# Fitting an antibody Fv to a bacterial EndoU nuclease domain

The site on this target, an EndoU nuclease domain-containing protein from Orbaceae, mixes acidic and basic side chains with aromatic rings across strands and loops. A binder has to cover the rings while matching the charges, and a side chain drawn to one charged neighbour may be repelled by the next.

Target sequence: MDSKIRDPNIRVDKWIGDADVNGVQKGYISVRDPATGKWYKKEAETMFFPEHWSKRQTEMEIKSAFKNSKPHPQYKERWQGTSFSGLKMEGYYKKPNGTGATAWPMYKGNDK

Starting Fv: VH: QVQLQESGPGLVKPSETLSLTCTVSGFSVSNNSWHWVRQAPGKGLEWLGVIRRKGTTKYNTPFTSRLTISVDTSKNQFSLKLSSVTAADTAVYYCARRDGDSLDHWGQGTLVTVSS VL: EIVLTQSPDFQSVTPKEKVTITCRASQSVFPYLHWYQQKPDQSPKLLIKHANRLYSGIPSRFSGSGSGTDFTLTINSLEAEDAATYYCQQGLVSPLTFGQGTKLEIK

In silico complex, binder last:
């Protein structure tokens, strides 16, 4: 099983298609409220970084993608960039005084 | 640069079908999920439904039997049909684009009055 | 479905005051809670995503906080153009739901 089983508050309900050429997957998940134990189906699709990436590699890839990122042309608060290994990503900016950025991979980002 | 514009008749007779179109410019309708939200005069916002990029729809519970949302990729538009309307359906109707789980772009809205 | 209850429904305020609006969810929305501003005869405008992320182009006097079921929109040093109705919205589950709104008037 992938790393999602080790997060007690997240489970994958259904994968949407196969992993892409870079190992990016997407699916529908449920999230658990840790206070009540109730599960809720998240409305939006969720993207997953390649399963074989360690936590450290994931952090380094995200940092590299953000360092050379540009504002997303279609969504005002998103950034878009490509990591040093060539994985296309996007995410949200932090508040002006926040640190770091959130990120998710682009499913089939290399397909045209 | 993304712009959404609602269009359709401003007056609809009771028991007929309300039909509205949202024209999207600056963005491909195929690349996101699209929402309809309405607001009765002097009231709050009411979510009606969504069409996702795969063409699947979800409707708010009171509307499941009357509401149809569809997309026309050749015209870069998506549409709303609400059948069997009553005076309670009088509202400003908004189309909106989803950014993640929020609505980041809204049309100007169009008032639809249901009256004999 | 998730009910969002805002407080207060209505508030008359003086410019330069600090304004606090609350939104309570009937169950956790972790952290998929958003705030919108709607001026008279205009469409809603996104202010804050994910409880506390200020949307691009929104003045820094707006801020959001909260977690779980209890959320707050704060306007530091209110300005006259902030007269509007404010809505919270949860995006965790369908149907998407909005709070009933909080109308702010400026004296």

All structures and outcomes here come from computational prediction, not from measurement. Numbering runs sequentially along each chain and follows no antibody scheme. Binder residues are labelled heavy or light, and all others belong to the target. Each step mutates the reference, meaning the best design so far, and mutations carry forward only where stated.

## 1. Light L92Q

Light Leu92 in CDR-L3 rests against Tyr40 and shares a backbone-to-backbone hydrogen bond with Glu43. With L92Q, predicted binding is weakened relative to the reference. The variant cannot be placed reliably on the target, so its contacts are unknown. A polar amide may cover the tyrosine ring less well than leucine.

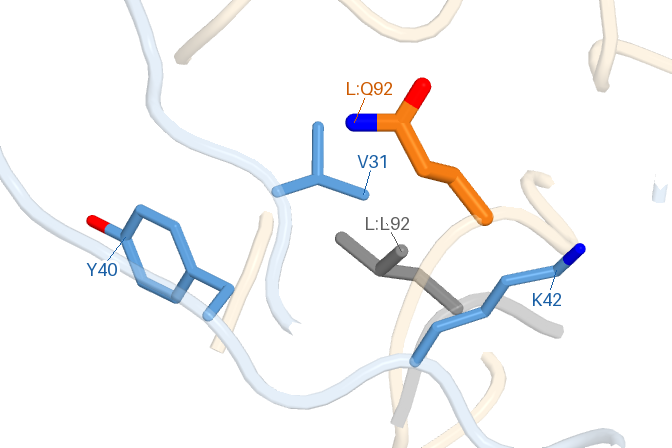
Light L92Q is shown with the old side chain in gray, the new one in orange, and target Val31, Tyr40 and Lys42 in blue. In every panel, a dashed line is a polar contact in that particular model; the text goes by what most predictions agree on, which may be fewer bonds.

## 2. Heavy D99M / light Y55K

Heavy Asp99 in CDR-H3 forms a salt bridge with Arg78, touches Tyr75 and lies near the like-charged Glu77, which light Tyr55 in CDR-L2 contacts. For binding, the pair is predicted to be detrimental. No dependable binding geometry emerges. Losing the salt bridge or the aromatic contact could be responsible, but the two cannot be separated.

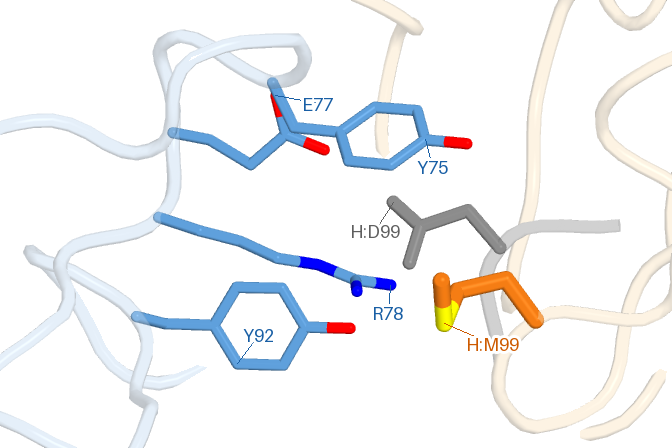
Heavy D99M appears among target Tyr75, Glu77, Arg78 and Tyr92.

## 3. Heavy G26S

Heavy Gly26 in CDR-H1 only grazes Gln74. With G26S, the design likely ranks alongside the reference as a binder. Serine makes the same marginal contact, which suggests that this position is too peripheral for a small side chain to matter.

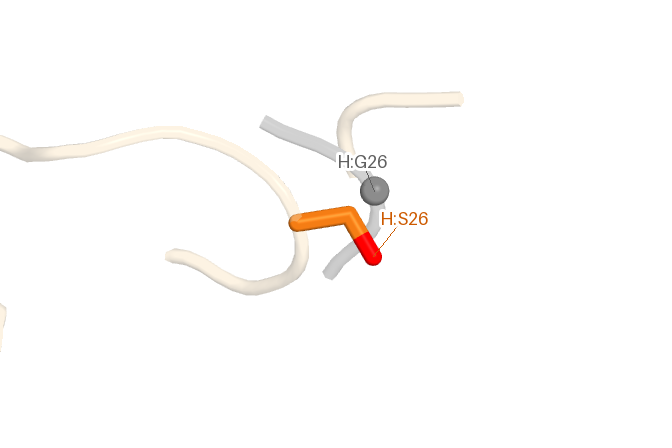
Heavy G26S is shown with no target residue near enough to draw.

## 4. Heavy G100R / light R53I

Heavy Gly100 in CDR-H3 has only slight contact with Ala44 and Arg78, while light Arg53 in CDR-L2 lies against Tyr92. One would expect this variant to bind far more tightly, and it becomes the reference.

Heavy Arg100 forms a salt bridge with Asp2 and leans on Trp104, and light Ile53 sits against Glu77 and Tyr92. The Fv shifts on the target, and heavy Arg97 gains a hydrogen bond to Tyr75. Greater reach from CDR-H3 and nonpolar cover for Tyr92 may both help, though neither mutation is tested alone.

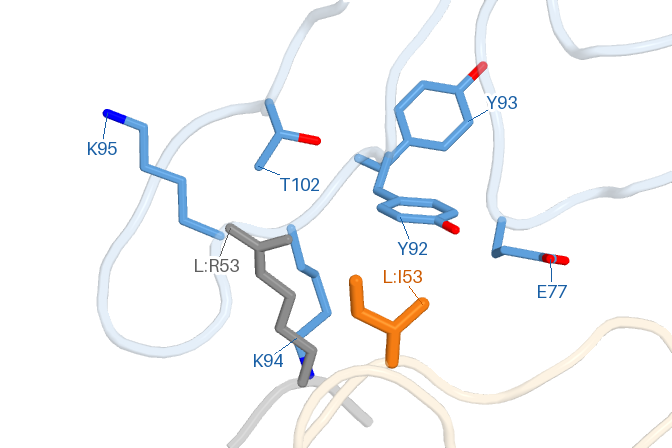
Light R53I is drawn with nearby target residues, including Glu77, Tyr92, Lys94 and Thr102.

## 5. Light N52D

Light Asn52 in CDR-L2 hydrogen-bonds to Lys94 through its backbone. Computed affinity following N52D turns out essentially unchanged. The aspartate keeps that bond, settles against Lys94 and adds a salt bridge with Lys95. Elsewhere, heavy Asp104 bonds to Tyr75 and light Leu92 meets Val31. The cost of stripping water from the charges may cancel these additions.

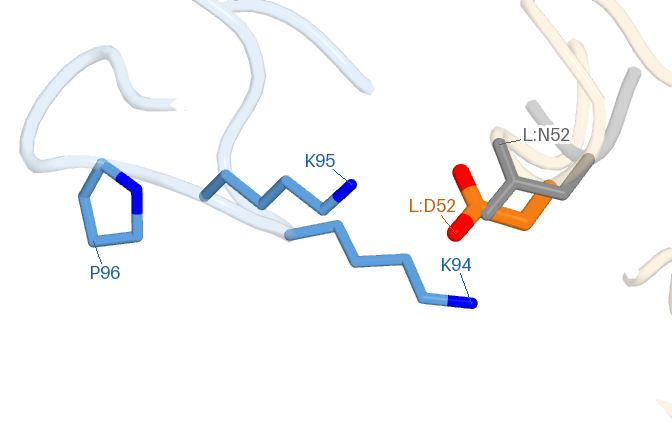
Light N52D lies beside target Lys94, Lys95 and Pro96.

## 6. Light P31S

Light Pro31 in CDR-L1 makes no persistent contact with the target. When P31S is introduced, modelled binding improves, and the mutation is carried forward.

The serine has no lasting contact either, so any explanation is indirect. Neighbouring light Phe30 now meets Val31, heavy Arg52 hydrogen-bonds to the Glu43 backbone, and heavy His105 bonds to Tyr75. Removing the proline ring may let the loop, and with it the Fv, settle more favorably.

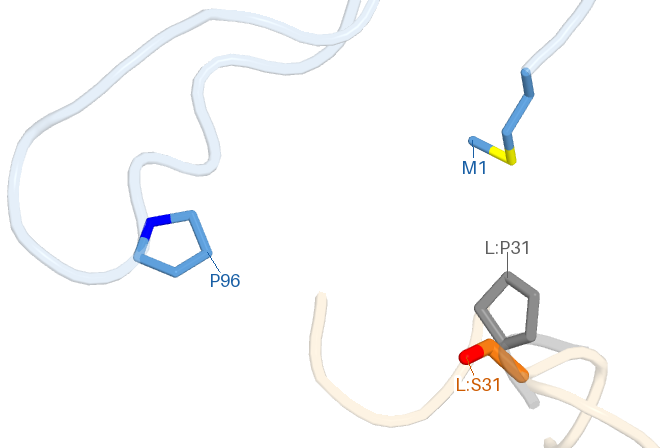
Light P31S is shown with target Met1 and Pro96.

## 7. Light Y32K

Light Tyr32 in CDR-L1 lies along Lys42. For Y32K, the prediction is weakened binding relative to the reference. The new lysine puts a positive charge near Lys42, probably exchanging a useful ring contact for repulsion. Light Phe30 also loses contact with Arg32, and heavy Arg52 loses its bond to the Glu43 backbone.

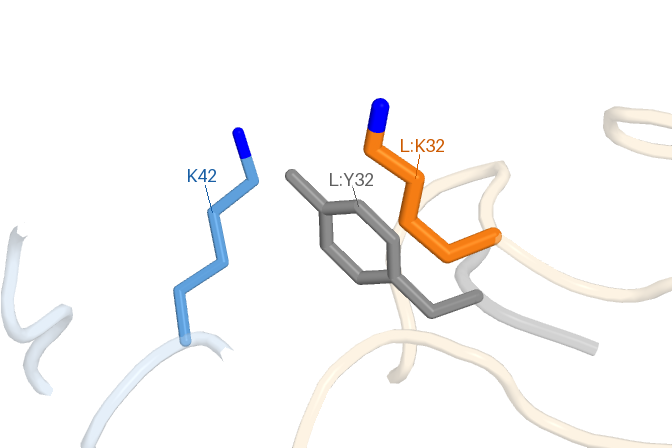
Light Y32K faces target Lys42.

## 8. Light I53Q

In the reference, light Ile53 nestles among Glu77, Tyr92 and Lys94. As far as predicted binding goes, I53Q is strongly detrimental. Glutamine only skims Tyr92 and Thr102. Contacts around Tyr75 rearrange, with heavy His105 and light Tyr55 letting go as heavy Arg97 and heavy Asp99 move against it. The position appears to suit a branched hydrocarbon, which can cover the Tyr92 ring and the carbon stems of its charged neighbours.

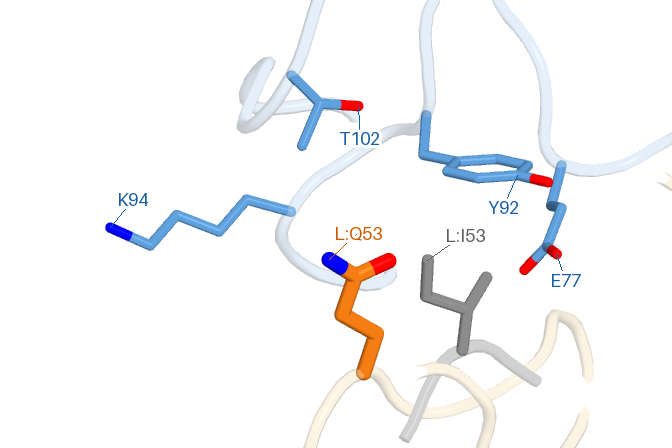
Light I53Q appears with target Glu77, Tyr92, Lys94 and Thr102.

## 9. Light N52S/L54S

Light Asn52 now rests against Lys94, and light Leu54, also in CDR-L2, brushes Glu77. With both changed to serine, the binder likely ranks level with the reference. Light Ser52 makes a backbone hydrogen bond to Lys94, and light Ser54 stays at the edge of Glu77. Neither original side chain seems to contribute much, although they flank light Ile53.

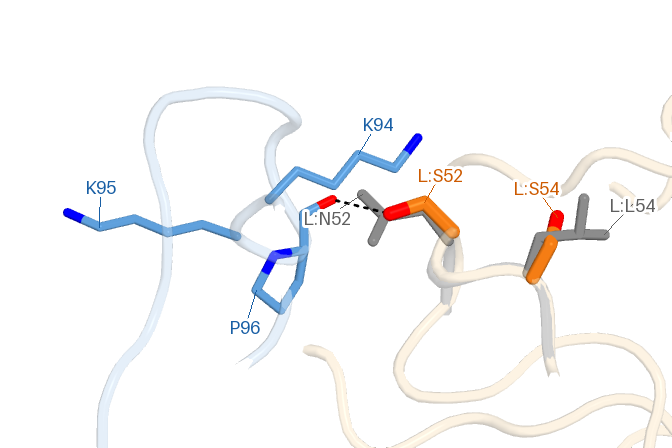
Light N52S/L54S is drawn near target Lys94, Lys95 and Pro96.

## 10. Heavy R53H / light L92T

Heavy Arg53 in CDR-H2 pairs with Glu45 while sitting near the positive Lys26, and light Leu92 covers Tyr40 and bonds to the Glu43 backbone. One would expect this variant to bind far more weakly than the reference.

The histidine scarcely reaches Lys26 or Glu45. The threonine keeps the backbone bond but leaves Tyr40 for Lys42, which light Tyr32 no longer contacts. Uncovering Tyr40 would fit step 1, but the lost salt bridge may matter too.

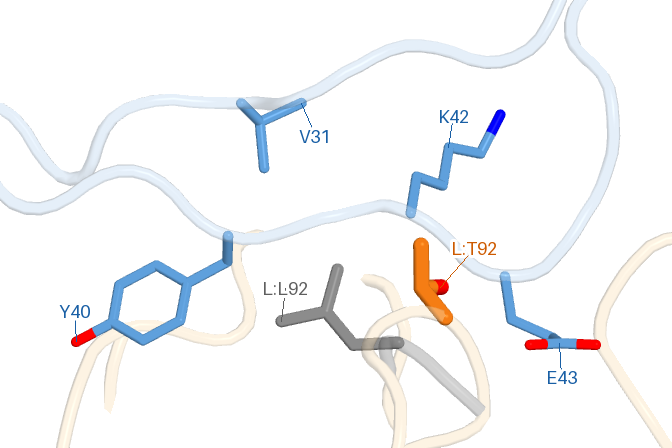
Light L92T sits among target Val31, Tyr40, Lys42 and Glu43.

## 11. Light S56R

Light Ser56 in CDR-L2 touches Tyr75, hydrogen-bonds to the Lys76 backbone and uses its own backbone to bond to Glu77. Predicted affinity following S56R turns out much lower. Arginine instead bonds to the Gln74 backbone and lies against Lys76, while heavy Arg52, heavy His105 and light Phe30 lose contacts elsewhere. Serine probably fits closely against this target loop in a way that a long, charged side chain cannot.

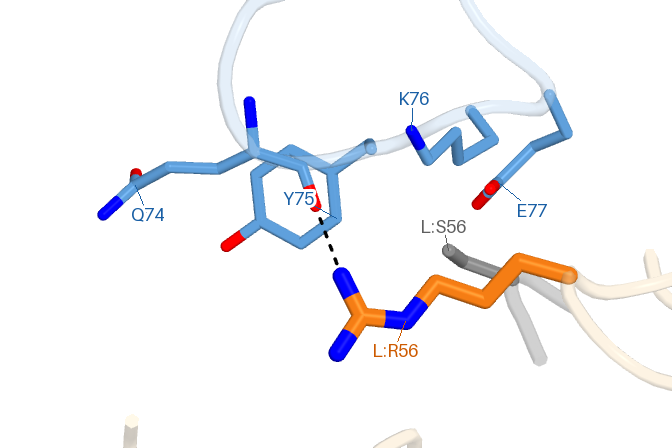
Light S56R is shown beside target Gln74, Tyr75, Lys76 and Glu77.

## 12. Heavy D101Q

Heavy Asp101 in CDR-H3 makes only glancing contact with Lys42 and Ala44. When D101Q enters the reference, computed binding declines. Glutamine fits more closely against both residues, and light His50 gains a hydrogen bond to Tyr92, while heavy Arg52 loses its bond to the Glu43 backbone. These contacts do not clearly explain the decline, though removing a negative charge near Lys42 may contribute.

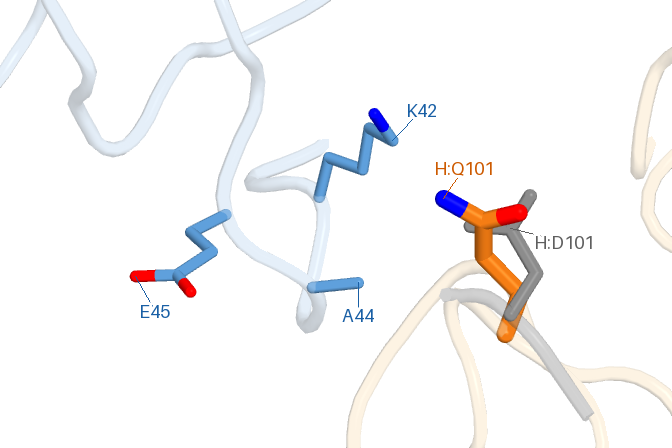
Heavy D101Q appears with target Lys42, Ala44 and Glu45.

## 13. Heavy K54Y

Heavy Lys54 in CDR-H2 rests on Ile16. For K54Y, the prediction is improved binding, and this variant becomes the reference.

Tyrosine keeps Ile16, extends over Lys26 and Glu45, and hydrogen-bonds to Lys26. Heavy Arg98 gains a salt bridge with Glu45, and heavy Arg53 no longer crowds the like-charged Lys26. A neutral ring with a hydroxyl plausibly suits this mixed patch better than another cation. Heavy Arg52 loses its bond to the Glu43 backbone here too, so that bond appears dispensable.

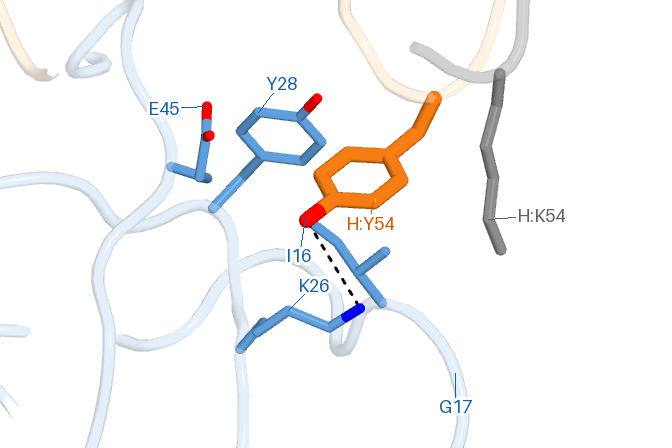
Heavy K54Y is drawn with target Ile16, Gly17, Lys26, Tyr28 and Glu45.

## 14. Heavy S33Y

Heavy Ser33 in CDR-H1 has no consistent partner on the target. In terms of binding, S33Y is modelled as detrimental. The tyrosine contacts and hydrogen-bonds to Glu45, but heavy Arg98 loses Glu45 and Ala44, and heavy Tyr54 no longer lies against Lys26. Heavy Arg53 returns to Glu45, again near Lys26. The added ring seems to displace a better arrangement.

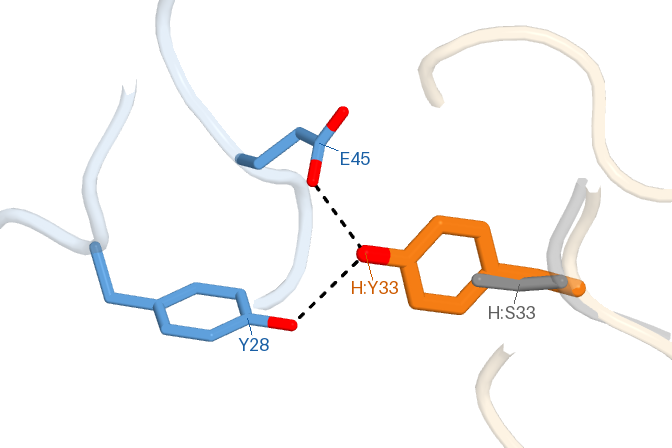
Heavy S33Y lies near target Tyr28 and Glu45.

## 15. Light V93T

Light Val93 in CDR-L3 leans on Tyr40. With V93T, the design likely ranks beside the reference in binding. Threonine gives up the ring contact for a hydrogen bond to the Lys41 backbone, and a salt bridge that the reference makes between heavy Asp101 and Lys42 disappears. Gains and losses may roughly balance.

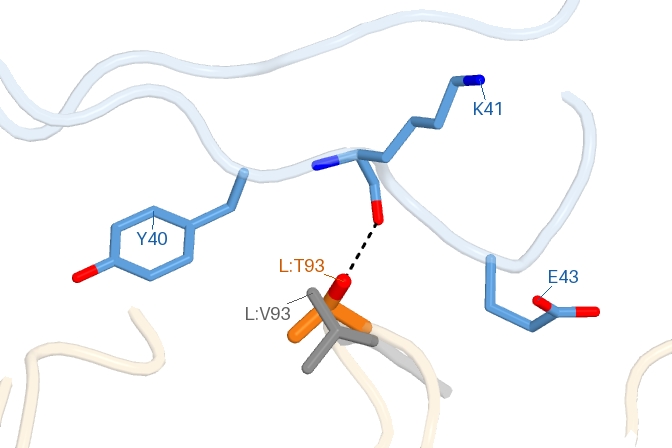
Light V93T is shown with target Tyr40, Lys41 and Glu43.

## 16. Heavy Y54N / light Y55E

Heavy Tyr54 spans Ile16, Lys26 and Glu45, and light Tyr55 now lies against Tyr75. One would expect the double variant to bind more weakly than the reference.

Asparagine merely grazes Tyr28, and glutamate puts a negative charge near Glu77. Also lost are the heavy Arg98 salt bridge with Glu45 and the hydrogen bonds from heavy His105 to Tyr75 and light Ser56 to the Gln74 backbone. Either missing ring, or the new repulsion, could account for the decline.

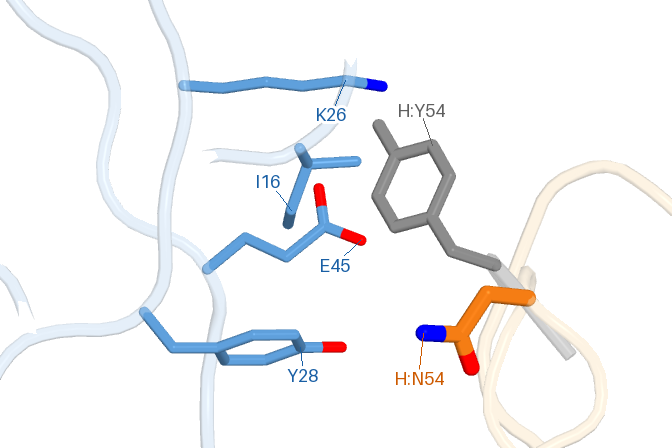
Heavy Y54N appears among target Ile16, Lys26, Tyr28 and Glu45.

## 17. Heavy H105M

Heavy His105 in CDR-H3 hydrogen-bonds to Tyr75. Modelled affinity following H105M turns out about the same. Methionine keeps no regular contact with the target, so the bond probably adds little, perhaps because other binder residues already engage Tyr75.

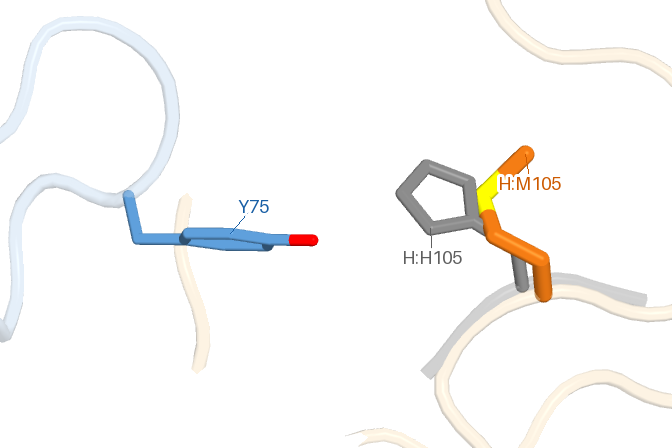
Heavy H105M is drawn beside target Tyr75.

## 18. Light H50L

Light His50 in CDR-L2 sits against Tyr92. When H50L is introduced, predicted binding holds steady. Leucine keeps that contact and reaches Pro96, suggesting that either side chain supplies enough cover. Elsewhere, heavy Arg52 regains its bond to the Glu43 backbone and heavy Arg53 approaches Lys26, while heavy Tyr54, heavy Asp101 and light Ser94 lose interactions with Glu45, Lys42 and Glu43, respectively.

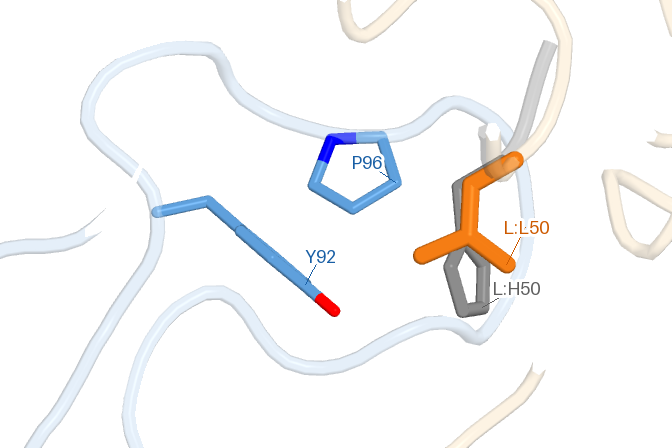
Light H50L is shown with target Tyr92 and Pro96.

## The resulting design

The best design is the reference set in step 13, carrying heavy K54Y/G100R and light P31S/R53I. It is predicted to bind far better than the starting Fv, and its interface is modelled with confidence.

Final Fv: VH: QVQLQESGPGLVKPSETLSLTCTVSGFSVSNNSWHWVRQAPGKGLEWLGVIRRYGTTKYNTPFTSRLTISVDTSKNQFSLKLSSVTAADTAVYYCARRDRDSLDHWGQGTLVTVSS VL: EIVLTQSPDFQSVTPKEKVTITCRASQSVFSYLHWYQQKPDQSPKLLIKHANILYSGIPSRFSGSGSGTDFTLTINSLEAEDAATYYCQQGLVSPLTFGQGTKLEIK

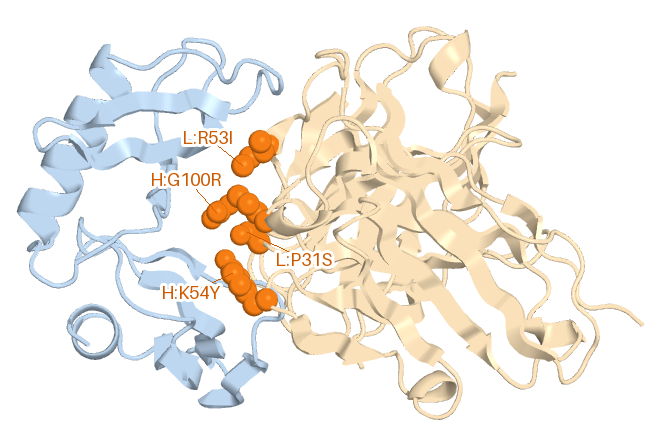
The whole final complex shows the target in pale blue and the binder in pale orange, with side chains that differ from the start as orange spheres.

## What this target wants from a binder

The predictions favor nonpolar or aromatic cover for the target's rings and lysine stems. That means isoleucine at light 53 against Tyr92, leucine at light 92 against Tyr40, tyrosine at light 32 along Lys42, and tyrosine at heavy 54 across Ile16, Lys26 and Glu45. They also favor a small hydrogen-bonding serine at light 56, against the loop from Gln74 to Glu77, and serine over proline at light 31, apparently for indirect reasons.

In the favored design, the heavy chain supplies most of the charge pairing. Heavy Arg52 and heavy Arg98 meet Glu43, the latter also reaches Glu45, and heavy Asp99 pairs with Arg78. Heavy Arg100 covers Trp104, light Tyr55 covers Tyr75, and light Lys49 pairs with Glu77. These are reasonable to keep, although no step isolates their individual value. Heavy 26 and 105 and light 50, 52, 54 and 93 tolerate the substitutions tried.

The predictions argue against glutamine in place of light Ile53, light Leu92 or heavy Asp101, a positive charge facing Lys42, and bulky replacements at light 56 or heavy 33. An added hydrogen bond or salt bridge does not reliably raise predicted affinity, so each should be weighed against the contacts it displaces.